Scientist: The target is a bacterial C_GCAxxG_C_C family protein: MRKTEKSENAVCYKHNGMNCCQAVIAAYADELGLDMETVKKLGSAFGMGMGNMSGNCGALVGAQIVLGMREYSGRPISAKARSLYAQFVGKCGASTCIDIKGVTTGRVLCSCDDCVANAVDILEEMAQ

The starting minibinder is: GLTLKEKLKKVKKVRRIARRKMRKVVAEFFAKNEVDDEEEGIKEAYKKTKKIRKIERRIIRRILQ

Predicted starting complex, target first:
Amino acid sequence: MRKTEKSENAVCYKHNGMNCCQAVIAAYADELGLDMETVKKLGSAFGMGMGNMSGNCGALVGAQIVLGMREYSGRPISAKARSLYAQFVGKCGASTCIDIKGVTTGRVLCSCDDCVANAVDILEEMAQ
Amino acid sequence: GLTLKEKLKKVKKVRRIARRKMRKVVAEFFAKNEVDDEEEGIKEAYKKTKKIRKIERRIIRRILQ
């Protein structure tokens, strides 16, 4: 599956009633063997920066969940988690919802669609 | 007056206070309002902090004069 197609699918899920976290995970549901109700439950608490915009962007959280599902084999994956986090900040400008959406600065750094697409692009780059 | 170093220290404090206020206002909004649509919630939060952002900029401009 091409990286562009997974990114487009994630954005499509975002436009069809999912939050950013749910959307990123949903793009990987077939690969990970997850049904859509499970995906919706897993990501449900991570929209709007964990409910009050102060938490991490839901797309970042969703990407870390996918990373864990792909890579965990009984040992910590902190190095890969740090790499994903750093790449996300590099593409999106910040890690928290409130900062990315310009609520404190007046300057939007990255749209919701781009956050979701960037998260998927990073996951695919890290896989190969 | 104040040195540039002292002015910048005051600006840093003003920014910290304003950001704390804005996070509190946003948290209070979501505590009182059920928002189903993520993008609508973001838009409402942006509106709720606009006055604080304007006051912050005015204070900073006065400090740096």

Colleague: All structures, and all verdicts on whether a change helps binding, are computed rather than measured.

Scientist: What do the binder changes p.Arg19Trp and p.Ala45Val do? Arg19 grazes target Thr104 and Thr105, and Ala45 rests on target Val103.

Colleague: Predicted binding is reduced. Trp19 meets target Thr104 and Val45 adds target Met53, but binder Thr49 loses its hydrogen bond to Val103's backbone. The added bulk may disturb that fit.

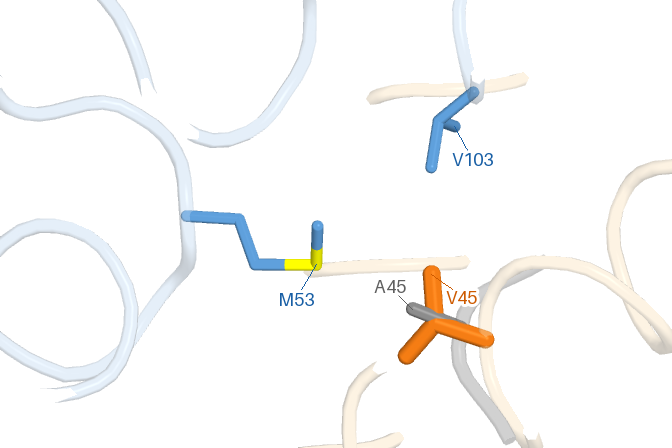
Binder p.Ala45Val beside target Met53 and Val103, with the old side chain gray, the new orange and target residues blue. In every panel, a dashed line is a polar contact in that particular model; a bond that most other predictions lack is treated as absent in the text.

Scientist: And p.Arg53Ala, in helix 2? This arginine lies along the target loop from Thr104 to Gly106 and hydrogen-bonds to Val103's backbone.

Colleague: The mutant scores below the start, which remains the running best. Alanine makes no lasting contact, probably being too short to reach the loop.

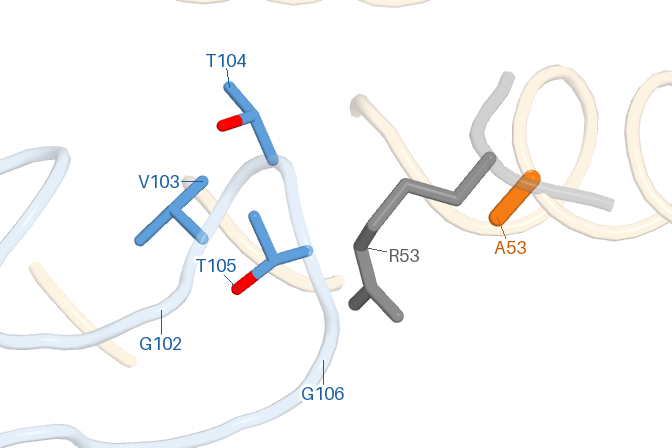
Binder p.Arg53Ala beside target Gly102 through Gly106.

Scientist: What about p.Ala18Leu, in helix 1, where alanine has no stable target contact?

Colleague: Predicted binding is improved, making this the running best. Leucine has no stable contact either. Binder Ile42 gains target Cys97, and binder Glu39 no longer sits near the like-charged target Asp113, but other packing is lost, so the cause is unclear.

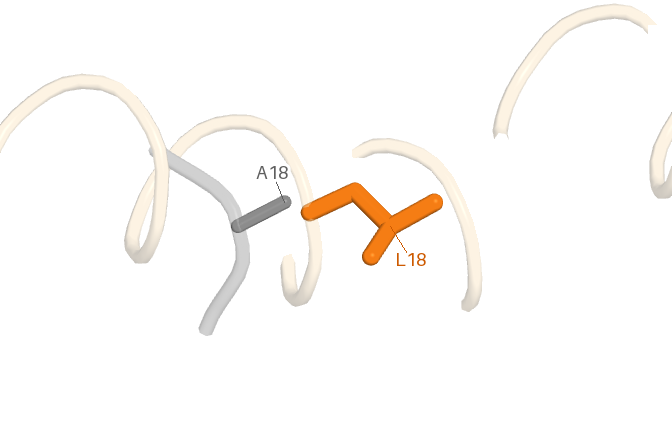
Binder p.Ala18Leu, with no target residue near enough to draw.

Scientist: With Leu18 kept, how do p.Met22Tyr and p.Arg53Trp fare? Both old residues touch target Thr104, and Arg53 also bonds to the loop's backbone.

Colleague: They are expected to reduce affinity greatly. The binder cannot be placed reliably. Two aromatic rings may crowd the loop, though their effects can't be separated.

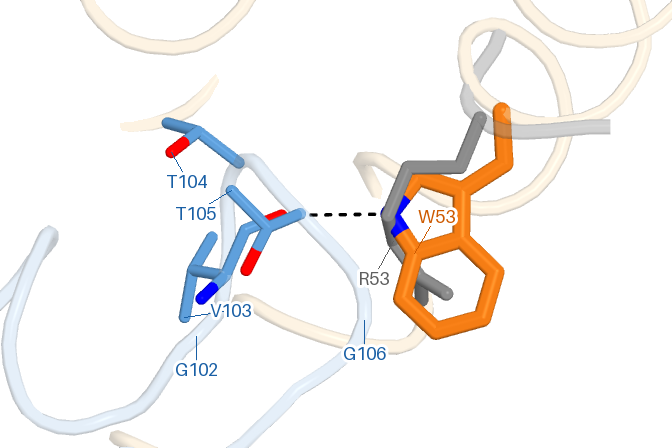
Binder p.Arg53Trp with target Gly102 through Gly106.

Scientist: Take p.Val35Trp with p.Glu38Leu. Val35, in the binder's loop, brushes target Met48. Glu38, in helix 2, forms a salt bridge with target Lys14 and hydrogen-bonds to the backbone of target Cys20 and Met48.

Colleague: That scores far below the running best. Trp35 finds no steady partner, and Leu38 keeps only packing against Met48. Leucine offers neither charge nor side-chain hydrogen bonds, so losing that polar anchor is the likely cost.

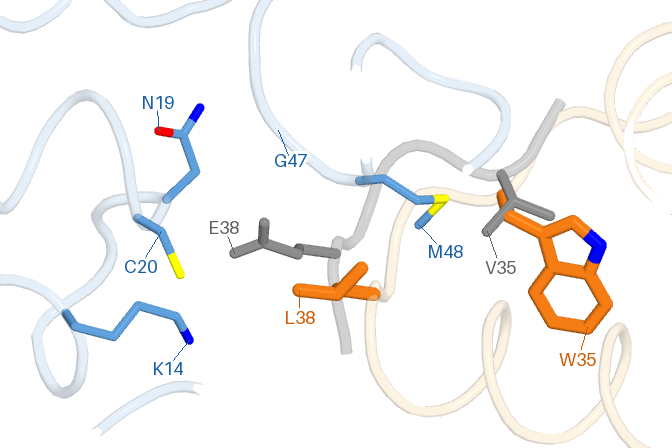
Binder p.Glu38Leu and p.Val35Trp with target Lys14, Asn19, Cys20 and Met48.

Scientist: What happens with p.Phe30Asn and p.Tyr46Leu? Phe30, in helix 1, covers target Met48, Asn52 and Met53. Tyr46, in helix 2, lies against target Gly102 and Gly106, bonding to the latter's backbone.

Colleague: Predicted binding is sharply reduced, and no dependable arrangement emerges. Small, polar asparagine probably suits the methionines poorly, and leucine lacks tyrosine's hydroxyl. Either could matter.

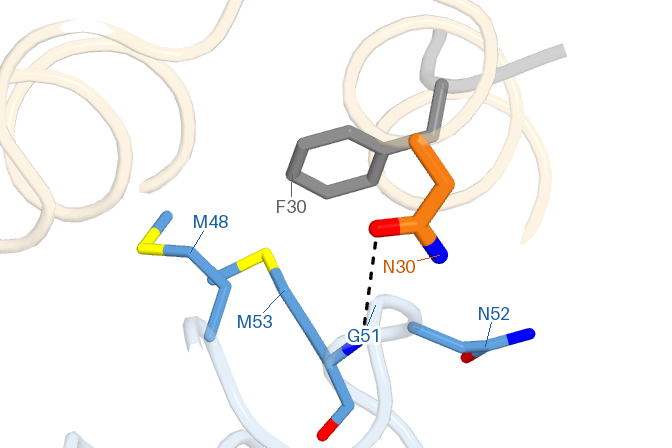
Binder p.Phe30Asn beside target Met48, Gly51, Asn52 and Met53.

Scientist: And p.Asp37Tyr with p.Glu56Pro? Asp37, in the binder's loop, only skims target Met48, as Glu56 does target Thr104.

Colleague: The pair scores far below the running best. Tyr37 still just skims Met48, and Pro56 holds no contact. The contacts explain little, but proline may distort helix 2.

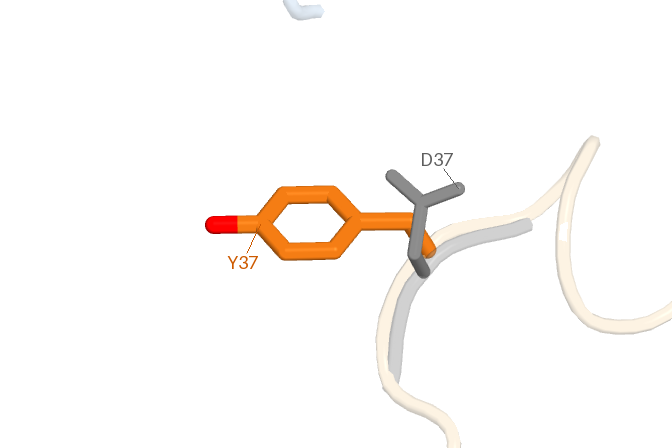
Binder p.Asp37Tyr, with no target residue within drawing range.

Scientist: Consider p.Arg23Lys, p.Phe30Tyr, p.Glu38Gln and p.Ala45Pro. On the target, Arg23 touches Ile98, Phe30 the methionines, Glu38 Lys14 and Ala45 Val103.

Colleague: Together they are expected to reduce affinity severely, and the modelled placement is uncertain. Proline within a helix and the loss of Glu38's charge are plausible causes, neither isolated here.

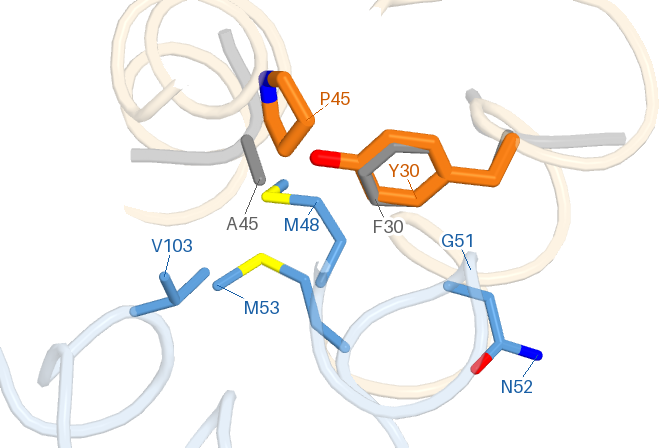
Binder p.Phe30Tyr and p.Ala45Pro with target Met48, Asn52, Met53 and Val103.

Scientist: What of p.Phe30Tyr with p.Ala45Val, at those same methionine and Val103 contacts?

Colleague: Predicted binding is reduced. Tyr30 keeps phenylalanine's partners and Val45 adds target Met53, yet binder Thr49 again loses its bond to target Val103. Both Val45 mutants share that loss, suggesting valine is too bulky here, though it never appears alone.

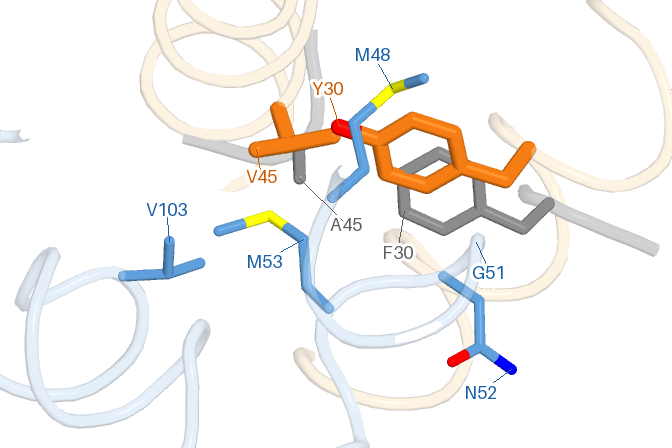
Binder p.Phe30Tyr and p.Ala45Val with target Met48, Asn52, Met53 and Val103.

Scientist: How about p.Asp36Trp, in the binder's loop? The aspartate hardly reaches target Met48.

Colleague: Predicted binding is essentially unchanged, and the change isn't kept. Trp36 settles on nothing in the target, so its large ring presumably adds little, despite some shifted contacts elsewhere.

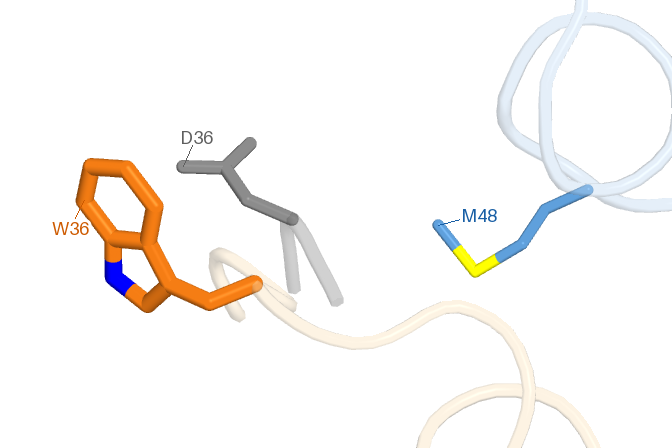
Binder p.Asp36Trp near target Met48.

Scientist: Now p.Arg23Ala, p.Val26Ala, p.Tyr46Trp and p.Arg53Val? Arg23 and Val26, in helix 1, touch target Ile98, while Tyr46 and Arg53 hydrogen-bond to the target loop.

Colleague: This mutant scores far below the running best, with no trustworthy model of the complex. Shortening three side chains probably removes packing, and tryptophan may not fit in tyrosine's place.

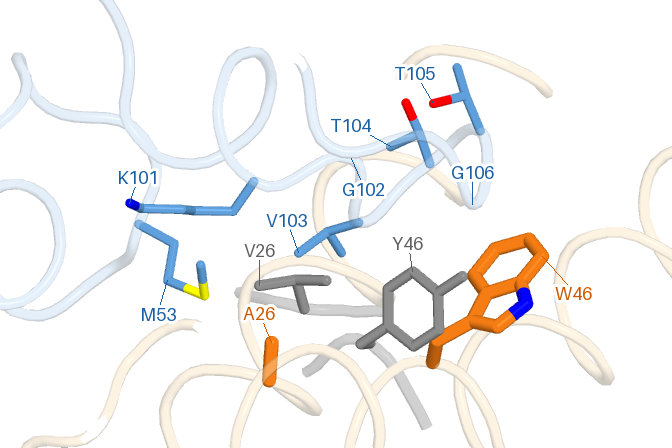
Binder p.Tyr46Trp and p.Val26Ala with target Met53 and Lys101 through Gly106.

Scientist: What follows from p.Glu28Asp and p.Tyr46His? Glu28, in helix 1, has no regular target partner, and Tyr46 contacts target Gly102 and Gly106.

Colleague: They are expected to enhance affinity, and both join the running best. His46 hydrogen-bonds to the backbone of target Lys101 and leans on target Val103. The smaller polar ring may suit this loop better, although Asp28, still off the interface, could contribute.

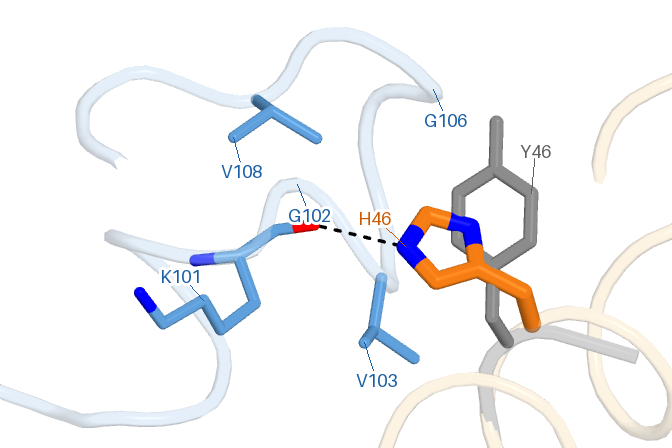
Binder p.Tyr46His among target Lys101, Gly102, Val103, Gly106 and Val108.

Scientist: And p.Leu8Gln, p.Lys9Arg, p.Arg23Val and p.Ile52Leu? Of these, only Arg23 engages the target, touching Ile98 and now forming a salt bridge with Asp99.

Colleague: The mutant scores above the running best, so all four carry forward. Val23 only grazes target Ser54 and Ile98, and the other three stay off the interface. Binder Arg19 takes over the Asp99 bridge and hydrogen-bonds to target Thr104. That handover may explain the gain, but no single change can be credited.

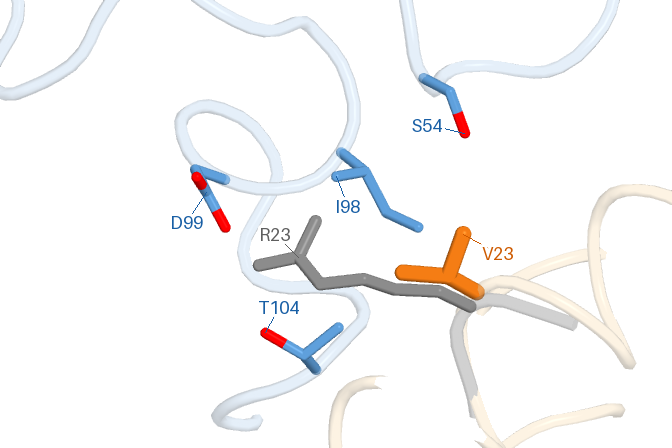
Binder p.Arg23Val near target Ser54, Ile98, Asp99 and Thr104.

Scientist: What does p.Arg53Met do? The arginine still spans target Thr104 to Gly106 and bonds to Val103's backbone.

Colleague: Predicted binding is reduced. The binder's new methionine merely brushes that loop. Since alanine also falls short, the position probably needs arginine's hydrogen-bonding tip as well as length.

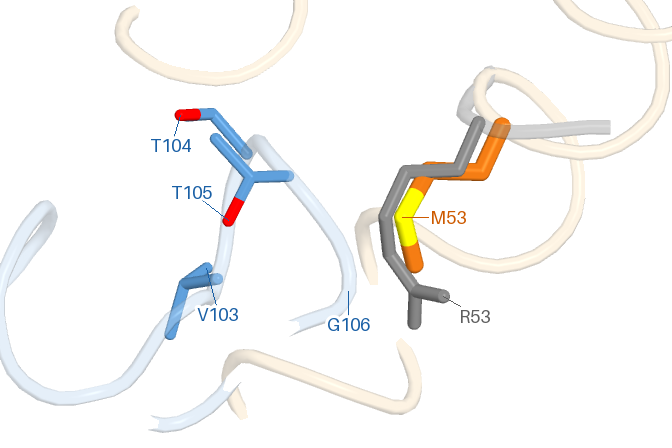
Binder p.Arg53Met beside target Val103 through Gly106.

Scientist: How do p.Glu38Leu and p.Ala45Leu fare? Glu38 holds target Lys14 and nearby backbone, and Ala45 sits against target Val103.

Colleague: Expected affinity is greatly reduced. Leu38 retains only target Met48, and Leu45 still meets Val103, but binder Arg19 and Arg53 lose their hydrogen bonds to the target loop. The missing glutamate anchor is again suspect, perhaps compounded by crowding at position 45.

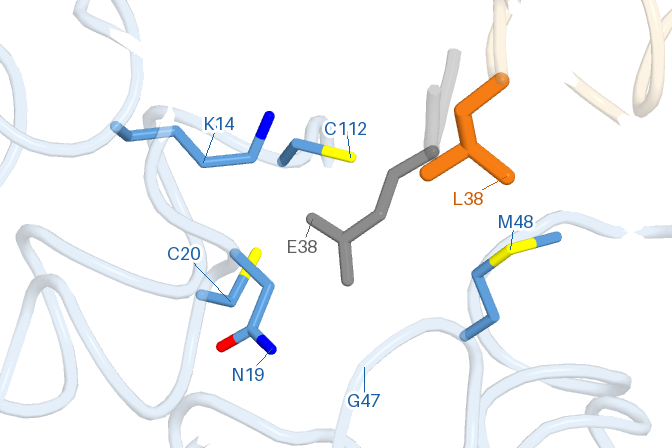
Binder p.Glu38Leu among target Lys14, Asn19, Cys20, Met48 and Cys112.

Scientist: And p.Val26Trp with p.His46Asp? Val26 nestles against target Met53 and Ile98, while His46 bonds to the backbone of target Lys101.

Colleague: This scores far below the running best, and its position on the target is unresolved. Tryptophan may be too large, and aspartate lacks histidine's ring and hydrogen-bond donor.

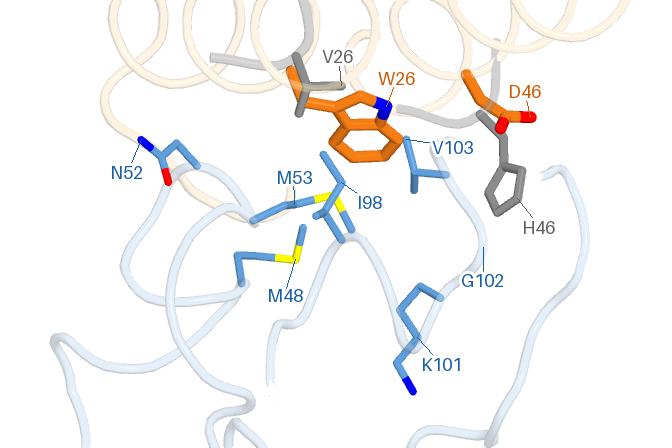
Binder p.Val26Trp and p.His46Asp, laid onto the earlier design's pose, with target Met48, Met53, Ile98, Lys101 and Val103.

Scientist: Which design is best overall?

Colleague: The one carrying p.Leu8Gln, p.Lys9Arg, p.Ala18Leu, p.Arg23Val, p.Glu28Asp, p.Tyr46His and p.Ile52Leu. Its predicted binding is greatly improved over the start, with a confidently modelled interface: GLTLKEKQRKVKKVRRILRRKMVKVVADFFAKNEVDDEEEGIKEAHKKTKKLRKIERRIIRRILQ

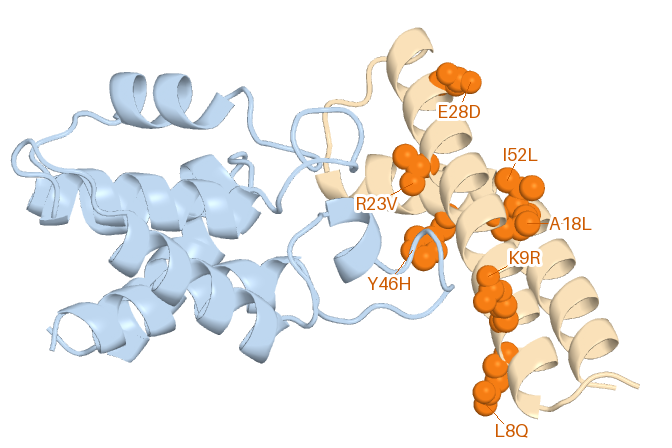
The final complex, with the target pale blue, the binder pale orange and side chains differing from the start as orange spheres.

Scientist: So what does this target want from a binder?

Colleague: The predictions favor glutamate at binder position 38, engaging target Lys14 and the backbone of Cys20 and Met48. Nearby, they favor hydrophobic binder residues: Phe30 over target Met48 and Met53, compact Val26 against target Met53 and Ile98, and Ile42 against target Met48 and Lys101.

Along target Lys101 to Gly106, they favor side chains that hydrogen-bond to backbone, namely binder His46, Thr49 and Arg53, with small Ala45 and flexible Met22 packing alongside. Binder Arg19 supplies a positive partner for target Asp99.

They disfavor trading the polar anchors for hydrophobic residues, enlarging position 45 and putting proline in helix 2, although only Arg53's importance is isolated by single changes.